Scientist: The target is a SAM-dependent methyltransferase from Mesorhizobium.

Target sequence: MMTSDIGPETGPVLELGPGTGPFTRALLSRGVREEDLTLIESDPDFAALLMRRFPAARIFEMDAVGLRHLSLFPRPVAGAAISGLPFRLISPNKTPAILEGVFANLRPGGALYQFTLGRRCPFDQSLLDRLDLEVARVGHTFRNFPPATVYRVARIKTLGTYDWRFA

Starting minibinder: MSEVKRKDVEFLLETARDLKEALEKVKKNGRNKEDLYRVVIAYSQILFFAFLAGLEDILEEIYEDPEYRKFLDEAREIYKEVIGND

Modelled complex:
């Protein structure tokens, strides 16, 4: 499964659009500490629910587009990001800013795991190229429900992002 | 069934109740845009959780229950209305 890379060694995890908290629950089951979770949720009803369900998590009621203007981590940057954002319902001009904000808060080798129903990637190839990102996908087909797809988005450089220690 | 799997099944059922509540708000509040979007999100999240937790067969089994089928079908129709066919 795509999230098999996420566990106790990941450190902080950033989650966008947790909604009712299924990804949050799955992260906890994988051994991520609740206090290492940062949740970004713009819907006030979902944010309230998340605060009740995950009281040790750091929860921001805000639009993910604002993430590019924030430094979320005085401690080490996030090792991974998970997103349930419905990009098909989000203004397309927000998508570049959201991706920029996510990757600004990820460590160099970190990846974004975007969860989407259907078979179409929410990110245009031109956008991915412009941001030097690559994508890989995994899907599941249900008998009675739409297919579920995970897109792993990462920086193109194979050994992670440029290691500044050798520059 | 393992304790972890039992807790995950309980969480799946809790998210199904969240969806049912979202559907009731759509009916009560005259199908406003915000309530429709919350149904789309809740419906998506049941499917994602089943996939993440390895509960796909359990979700298909839940779908055989007429009460669950009714509101899951209703949610899927709202999903199609808001997102469109892909």
């Amino acid at each position: 499964m795509m999230t098999s890379d996420i566990g106790p060694e990941t450190g902080p995890v950033l989650e966008l659009g947790p909604g009712t908290g299924p990804f949050t629950r799955a992260l906890l089951s994988r051994g991520v500490r609740e206090e290492d979770l940062t949740l970004i949720e713009s819907d006030p009803d979902f944010a309230a629910l998340l605060m009740r369900r995950f009281p040790a998590a750091r929860i921001f009621e805000m639009d993910a587009v604002g993430l590019r203007h924030l430094s979320l981590f005085p401690r080490p940057v996030a090792g991974a990001a998970i997103s349930g954002l419905p990009f098909r319902l989000i203004s397309p001009n927000k998508t570049p800013a959201i991706l920029e904000g996510v990757f600004a808060n990820l460590r160099p080798g970190g990846a974004l795991y975007q969860f989407t129903l259907g078979r179409r990637c929410p990110f245009d190839q031109s956008l991915l190229d412009r941001l030097d990102l690559e994508v890989a996908r995994v899907g599941h087909t249900f008998r009675n429900f739409p297919p579920a797809t995970v897109y792993r988005v990462a920086r193109i450089k194979t050994l992670g992002t440029y290691d500044w220690r050798f520059a | 069934m393992s304790e972890v799997k039992r807790k995950d099944v309980e969480f799946l059922l809790e998210t199904a109740r969240d969806l049912k509540e979202a559907l009731e708000k759509v009916k009560k509040n005259g199908r406003n845009k915000e309530d429709l979007y919350r149904v789309v999100i809740a419906y998506s999240q049941i499917l994602f959780f089943a996939f993440l937790a390895g509960l796909e067969d359990i979700l298909e089994e839940i779908y055989e229950d007429p009460e669950y089928r009714k509101f899951l079908d209703e949610a899927r129709e709202i999903y199609k209305e808001v997102i469109g066919n892909d």

All structures and outcomes here are computed, with effects judged from interface scores rather than experiments.

What happens when the binder takes Lys25Tyr, Tyr43Met and Ser44Val?

Colleague: That mutant ranks worse, so the starting design remains the current lead. In binder helix 2, Tyr43 lies against the target's Leu117, Phe145 and Pro146, whereas methionine keeps only Phe145. Val44 touches target Leu117 as serine does, and position 25 makes no lasting contact either way. Losing the broad ring is a plausible cause, though the edits aren't separated.

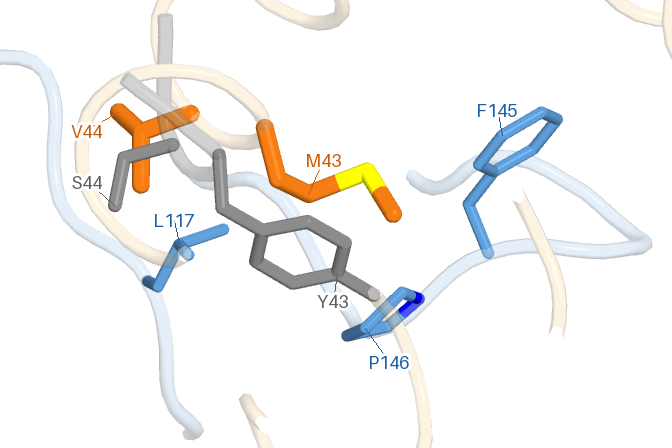
Tyr43Met and Ser44Val near Leu117, Phe145 and Pro146, with old side chains gray, new ones orange and target residues blue. Here and below, any dashes link polar atoms that lie close in one sampled model; some don't hold up in repeat predictions, and the text doesn't count them.

Scientist: How about Arg38Met, Phe49Tyr and Glu60Val?

Colleague: Predicted binding is greatly reduced. Arg38 in helix 2 forms salt bridges with the target's Asp43 and Asp45, which neutral methionine cannot do. In helix 3, valine gives up Glu60's hydrogen bonds to target Arg143 and Asn144. Tyr49 keeps phenylalanine's contacts with target Pro22 and Arg25, so the lost polar interactions are the likelier explanation.

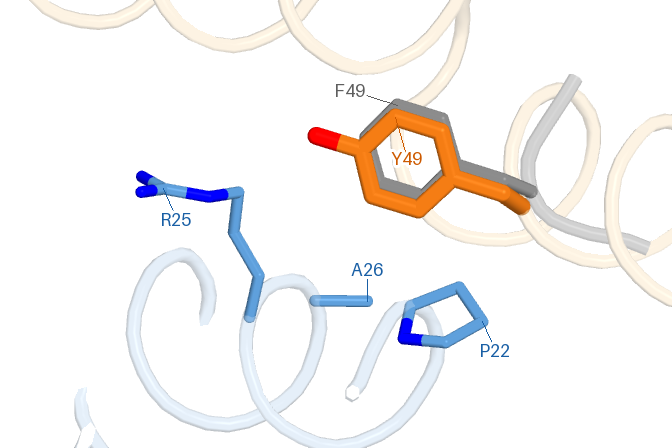
Phe49Tyr beside target Pro22, Arg25 and Ala26.

Scientist: And Lys25Arg with Tyr37Val?

Colleague: The ranking is essentially unchanged. The binder's new Arg25, in helix 1, reaches target Asp45 for a salt bridge, with no net benefit. Val37 in helix 2 still meets target Leu89, suggesting that this contact doesn't need a ring.

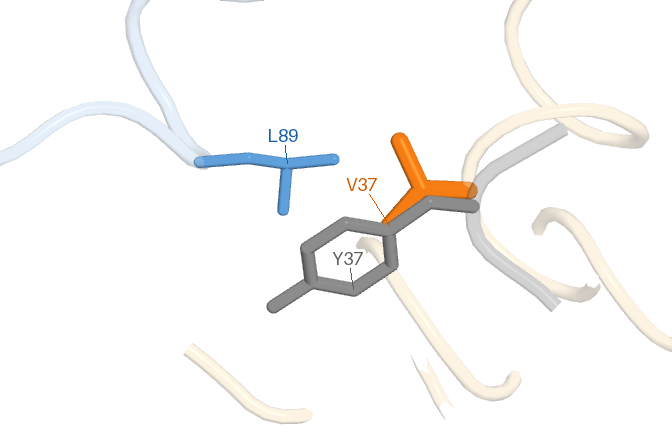
Tyr37Val beside target Leu89.

Scientist: What do Ile41Gln, Phe49Leu and Arg76Ile do?

Colleague: The predicted effect is about neutral. Gln41 retains the contact with target Phe46, while the binder's Leu49 only grazes target Pro22, Phe23 and Ala26. In helix 4, Ile76 stays against target Pro146 but loses arginine's contact with Phe145 and its hydrogen bond to the Asn144 backbone. Those interactions appear dispensable here.

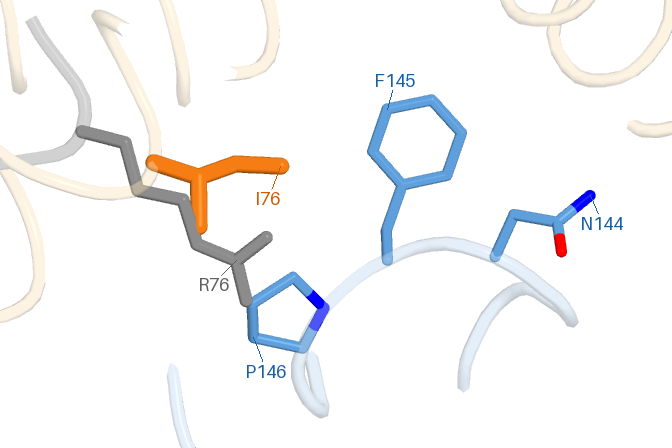
Arg76Ile near target Asn144, Phe145 and Pro146.

Scientist: What about Glu34Leu and Ala42Ile?

Colleague: This mutant ranks far better and becomes the current lead, carrying both edits forward. Neither helix 2 position has a stable target contact beforehand. Ile42 now reaches the target's Thr20 and Phe46, probably filling space that alanine leaves open. Leu34 only brushes target Asp43, but removing a negative charge near that aspartate may help too. Binder Asp18 also gains a hydrogen bond to Thr20. The two edits' shares can't be told apart.

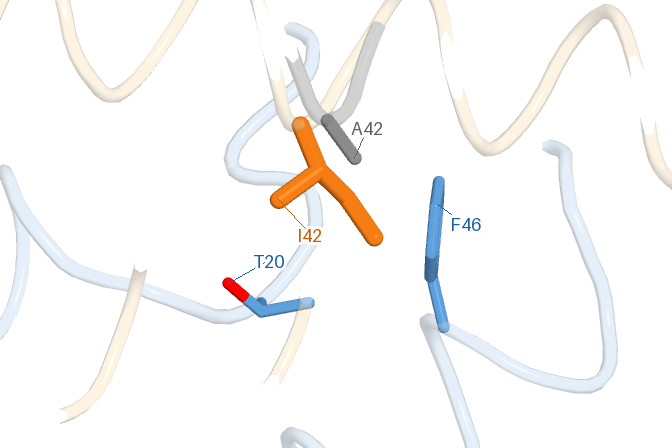
Ala42Ile beside target Thr20 and Phe46.

Scientist: From there, what comes of Leu52Val and Glu60Asp?

Colleague: Predicted binding is about the same, so neither is kept. Val52 in helix 2 loses target Thr3 but holds the hydrophobic contacts with Phe23 and Phe115. The shorter Asp60 trades glutamate's hydrogen bonds for a salt bridge with target Arg143, which may compensate.

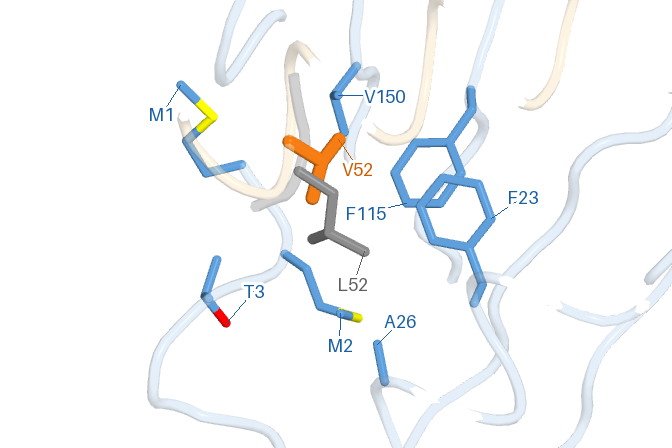
Leu52Val among target residues including Thr3, Phe23 and Phe115.

Scientist: Suppose the edits are Val4Tyr, Arg38Met and Phe48Tyr.

Colleague: The result is inferior by the score. Met38 has no persistent target contact, so the salt bridges to Asp43 and Asp45 disappear. Tyr48 in helix 2 stays against target Phe23 and Phe115 and adds hydrogen bonds to the backbone of Thr116 and Thr149, while position 4 remains marginal, near target Ser29. The new bonds don't rescue the mutant, and the missing arginine is a reasonable suspect.

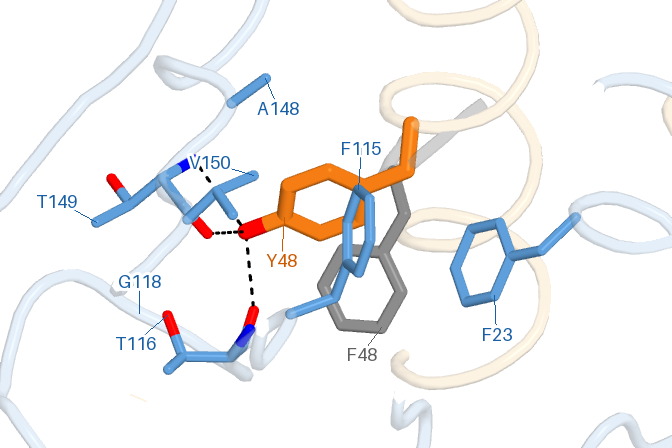
Phe48Tyr among target residues including Phe23, Phe115, Thr116 and Thr149.

Scientist: How do Asp8Asn, Glu14Leu and Phe48Gly fare?

Colleague: Predicted affinity is higher, and all three pass into the current lead. In helix 1, Asn8 replaces a salt bridge to target Arg30 with a hydrogen bond to Ser29. Leu14 gives up salt bridges to target Arg25 and Arg53 and rests against Arg53 instead. Gly48 loses nearly all of the ring's packing, only skimming target Phe23 and Phe115.

Those losses hardly explain a gain, but binder Phe11 picks up target Gly21, Pro22 and Phe54. Removing bulk at 48 may let the helices settle differently, though no edit is isolated.

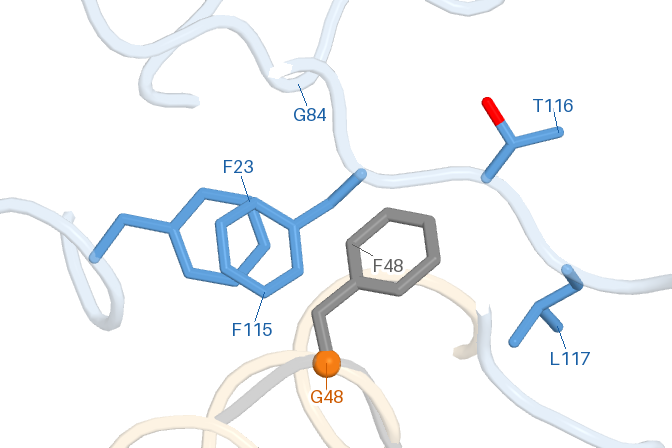
Phe48Gly near target Phe23, Phe115, Thr116 and Leu117.

Scientist: What follows from Asn8Trp, Ile41His and Leu72Met?

Colleague: The predicted effect is negative. Trp8 leans on target Ser29 and Arg30 without asparagine's hydrogen bond. His41 bonds to the backbone of target Gly17 but loses isoleucine's contact with Pro86, and Met72 in helix 4 meets target Phe145 much as leucine does. Binder Phe11 also slips off Gly21, Pro22 and Phe54, which may outweigh the new contacts.

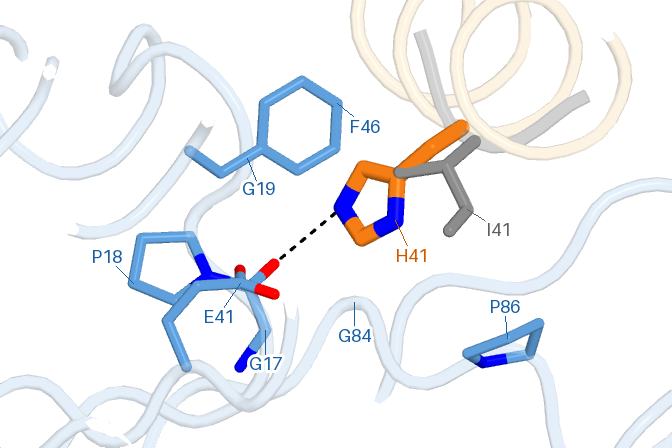
Ile41His near target Gly17, Gly19, Phe46 and Pro86.

Scientist: And Phe11Met together with Gly48Arg?

Colleague: That pair ranks worse than the current lead. Met11 keeps target Gly21, Pro22 and Arg25 but misses Phe54, the ring's aromatic partner. Arg48 fills the space beside target Phe23 and Phe115 and hydrogen-bonds to the backbone of Gly84 and Phe115. Burying a charge in such hydrophobic surroundings could cost more than the bonds return, so either edit might be responsible.

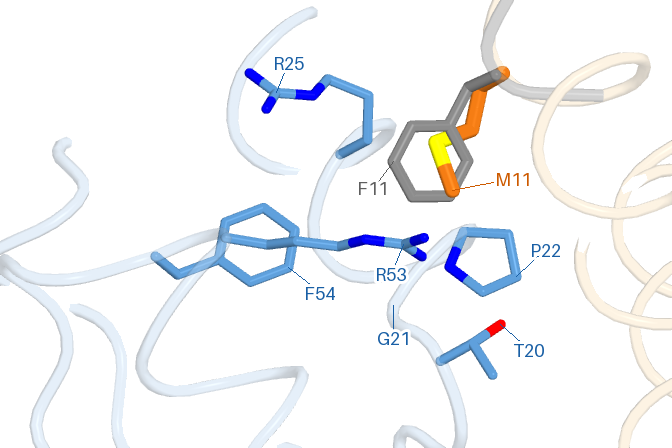
Phe11Met near target Gly21, Pro22, Arg25 and Phe54.

Scientist: What about Ile41Phe, Ser44Thr and Leu59Ser?

Colleague: Predicted affinity is much lower. Leu59 in helix 3 sits against the target's Phe142 and Phe145, and small, polar serine loses both. Binder Tyr43 and Leu47 shed contacts with that loop too. Phe41 extends to target Gly17, Gly19 and Gly84, and Thr44 adds Phe115. Weakened packing on the aromatic loop is a likely cause, although crowding at 41 could contribute.

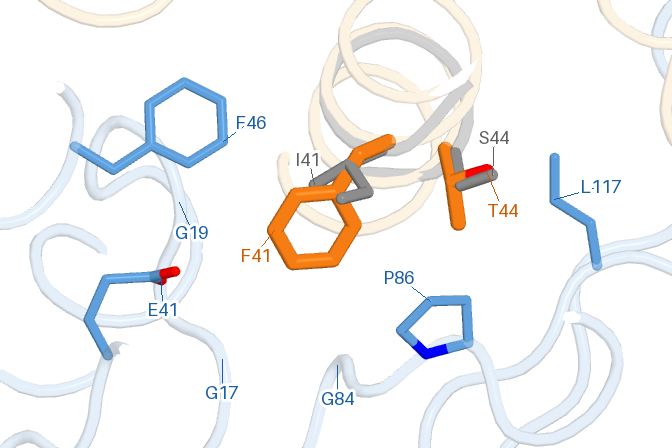
Ile41Phe and Ser44Thr among target residues including Gly17, Phe46, Pro86 and Leu117.

Scientist: How does Tyr37Phe with Glu60Asp compare?

Colleague: It ranks level with the current lead. Phe37 meets target Leu89 without needing the hydroxyl. This time Asp60 makes only glancing contact with target Arg143, Asn144 and Phe145, with no salt bridge. Glutamate's hydrogen bonds therefore seem not to be essential, at least while the position stays acidic.

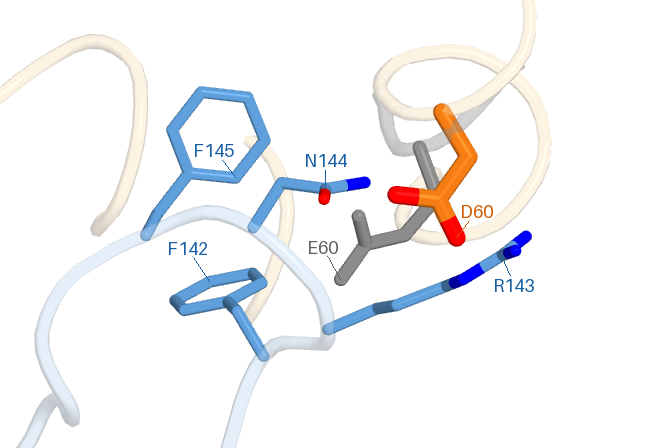
Glu60Asp beside target Phe142, Arg143, Asn144 and Phe145.

Scientist: What do you see for Gln45Ile, Phe51Trp and Arg76Asn?

Colleague: Predicted binding is largely unchanged. In helix 2, Ile45 exchanges a hydrogen bond to the target's Gly17 backbone for contact with Gly19 and Pro22. Trp51 covers the same strand surface as phenylalanine, around target Val138, His140 and Val150, and adds Phe115 and Thr149. Asn76 keeps just a faint touch on target Pro146. The gains and losses may cancel, or each may be small.

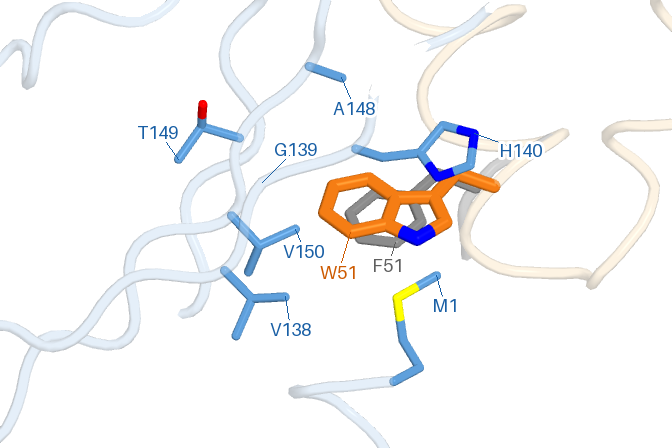
Phe51Trp against target residues including Val138, His140, Ala148 and Val150.

Scientist: And if the edits are Tyr37Arg and Arg76Met?

Colleague: Neither mutant nor current lead is clearly superior by the score. Arg37 still lies against target Leu89, presumably through its hydrocarbon stretch. Met76 keeps target Pro146 while dropping Phe145 and the hydrogen bond to Asn144. Both positions look tolerant of quite different chemistry.

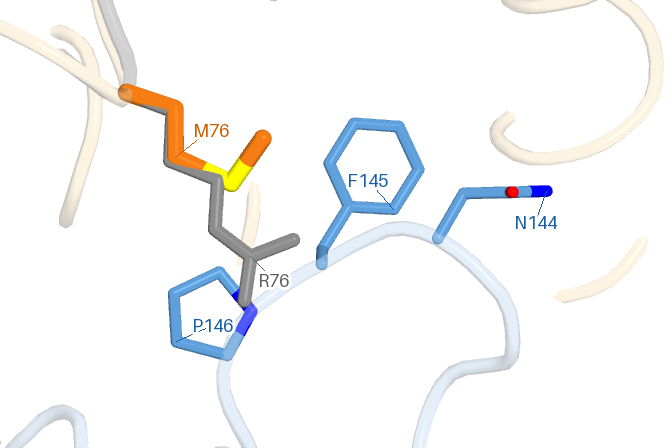
Arg76Met near target Asn144, Phe145 and Pro146.

Scientist: What happens with Leu14Val, Phe49Arg and Glu60Asn?

Colleague: The predicted effect is strongly negative. The shorter Val14 scarcely reaches target Arg53. Arg49 hydrogen-bonds to the backbone of target Pro22 but loses the ring's contacts with Phe23 and Arg25, and it brings positive charge near that arginine. Asn60 loses glutamate's hydrogen bonds, as aspartate does, but also its charge. Electrostatics at 49 or 60 could thus matter, alongside the lost packing.

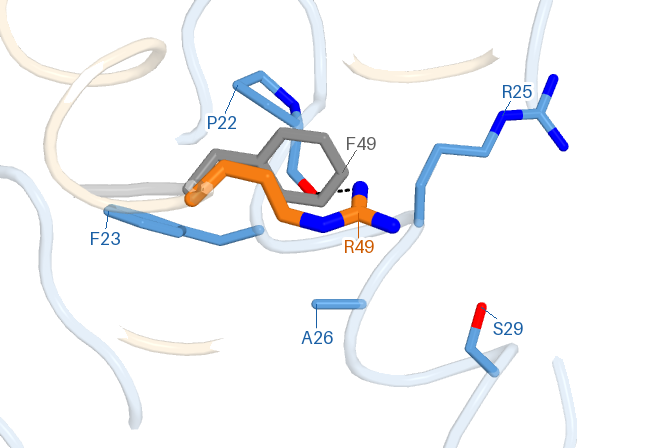
Phe49Arg near target Pro22, Phe23, Arg25 and Ala26.

Scientist: How about Leu14Glu, Arg38Lys and Gly48Phe?

Colleague: That mutant ranks far worse. Glu14 regains salt bridges with target Arg25 and Arg53, Phe48 again fills the space by target Phe23, Phe115 and Leu117, and Lys38 preserves the bridges to Asp43 and Asp45. Yet binder Phe11 loses Gly21 and Pro22, and Asn8 loses its bond to Ser29. This fits the idea that leucine at 14, glycine at 48 or both seat helix 1 better, though lysine may also be a poor substitute for arginine.

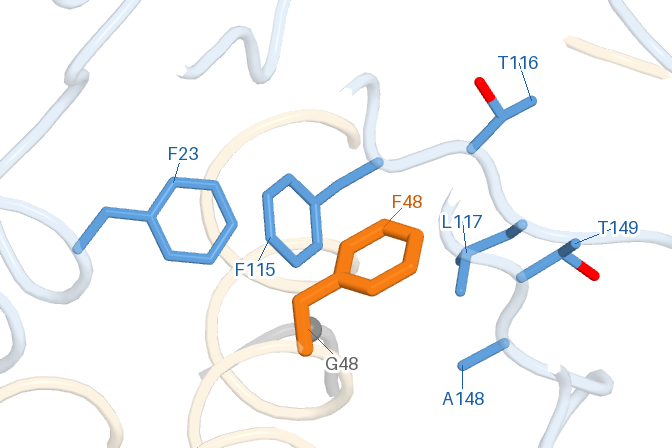
Gly48Phe among target residues including Phe23, Phe115, Thr116 and Leu117.

Scientist: What is the effect of Phe11Leu and Ala50Asn?

Colleague: Predicted binding falls sharply. Leu11 retains only target Arg25, giving up Gly21, Pro22 and Phe54, and neighbouring Leu14 loses target Arg53. In helix 2, polar Asn50 lacks alanine's contact with target Phe142. Both edits remove nonpolar packing, and the decline echoes that of the mutant with methionine at 11.

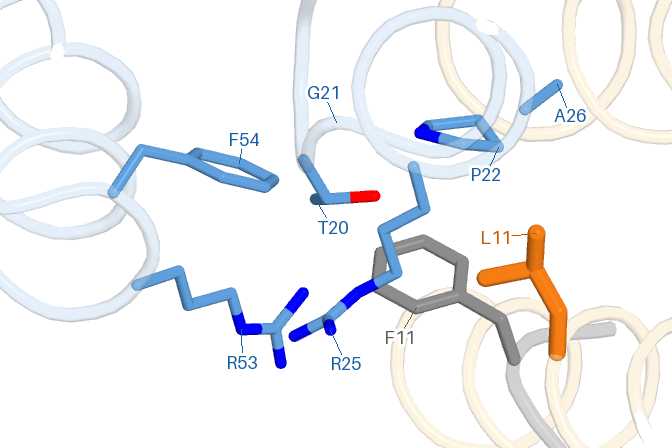
Phe11Leu near target Gly21, Pro22, Arg25 and Phe54.

Scientist: And Leu59His, Arg76Tyr and Ile83Leu?

Colleague: Predicted affinity is lower. His59, like serine, loses target Phe142 and Phe145. Tyr76 keeps only Pro146, while Leu83 in helix 4 stays against target Arg88 and Leu89 and adds a backbone hydrogen bond to Arg88. Since other mutants tolerate losing Arg76, position 59 is the likelier source.

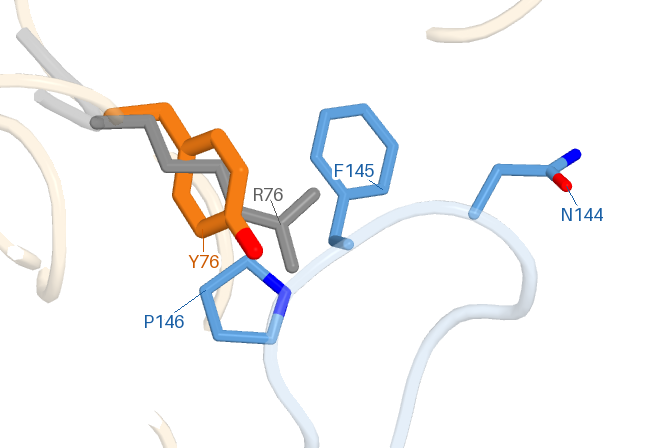
Arg76Tyr near target Asn144, Phe145 and Pro146.

Scientist: Which design comes out best overall?

Colleague: The current lead, which carries Asp8Asn, Glu14Leu, Glu34Leu, Ala42Ile and Phe48Gly. It ranks far better than the start, and its interface is predicted with confidence.

Final sequence: MSEVKRKNVEFLLLTARDLKEALEKVKKNGRNKLDLYRVVIIYSQILGFAFLAGLEDILEEIYEDPEYRKFLDEAREIYKEVIGND

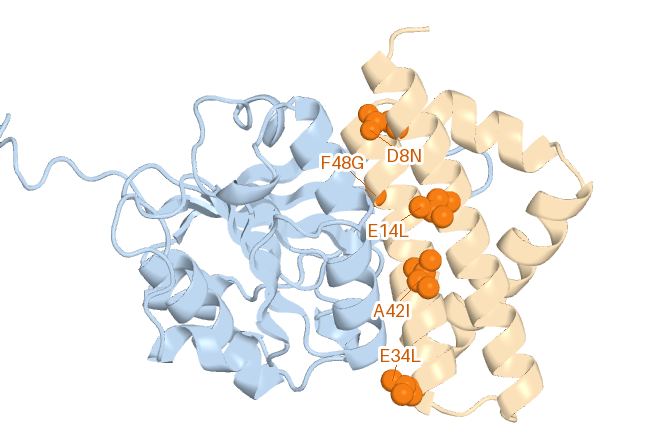
The final complex, with the target pale blue, the binder pale orange and side chains that differ from the start as orange spheres.

Scientist: So what does this target want from a binder?

Colleague: The predictions favor well-fitted nonpolar packing with a few charged contacts, though the edits come in groups and each position's role is inferred. They favor Ile42 against target Thr20 and Phe46, together with Leu34 near Asp43, and an aromatic ring at 11 against target Gly21, Pro22 and Phe54. Glycine at 48 goes with leucine at 14 and asparagine at 8.

The target's Phe142 to Pro146 loop appears to want hydrophobic partners, supplied by binder Tyr43, Leu47, Ala50 and Leu59, with an acidic residue at 60. Arginine at 38 suits the target's Asp43 and Asp45, and a large aromatic at 51 covers the strands around His140 and Val150. Positions 37 and 76 allow considerable freedom.

The predictions argue against polar residues at 50 or 59, rings at 41, arginine at 49, and replacing Phe11 or Arg38. They also discourage refilling position 48 with bulk, even when the new side chain makes extra hydrogen bonds.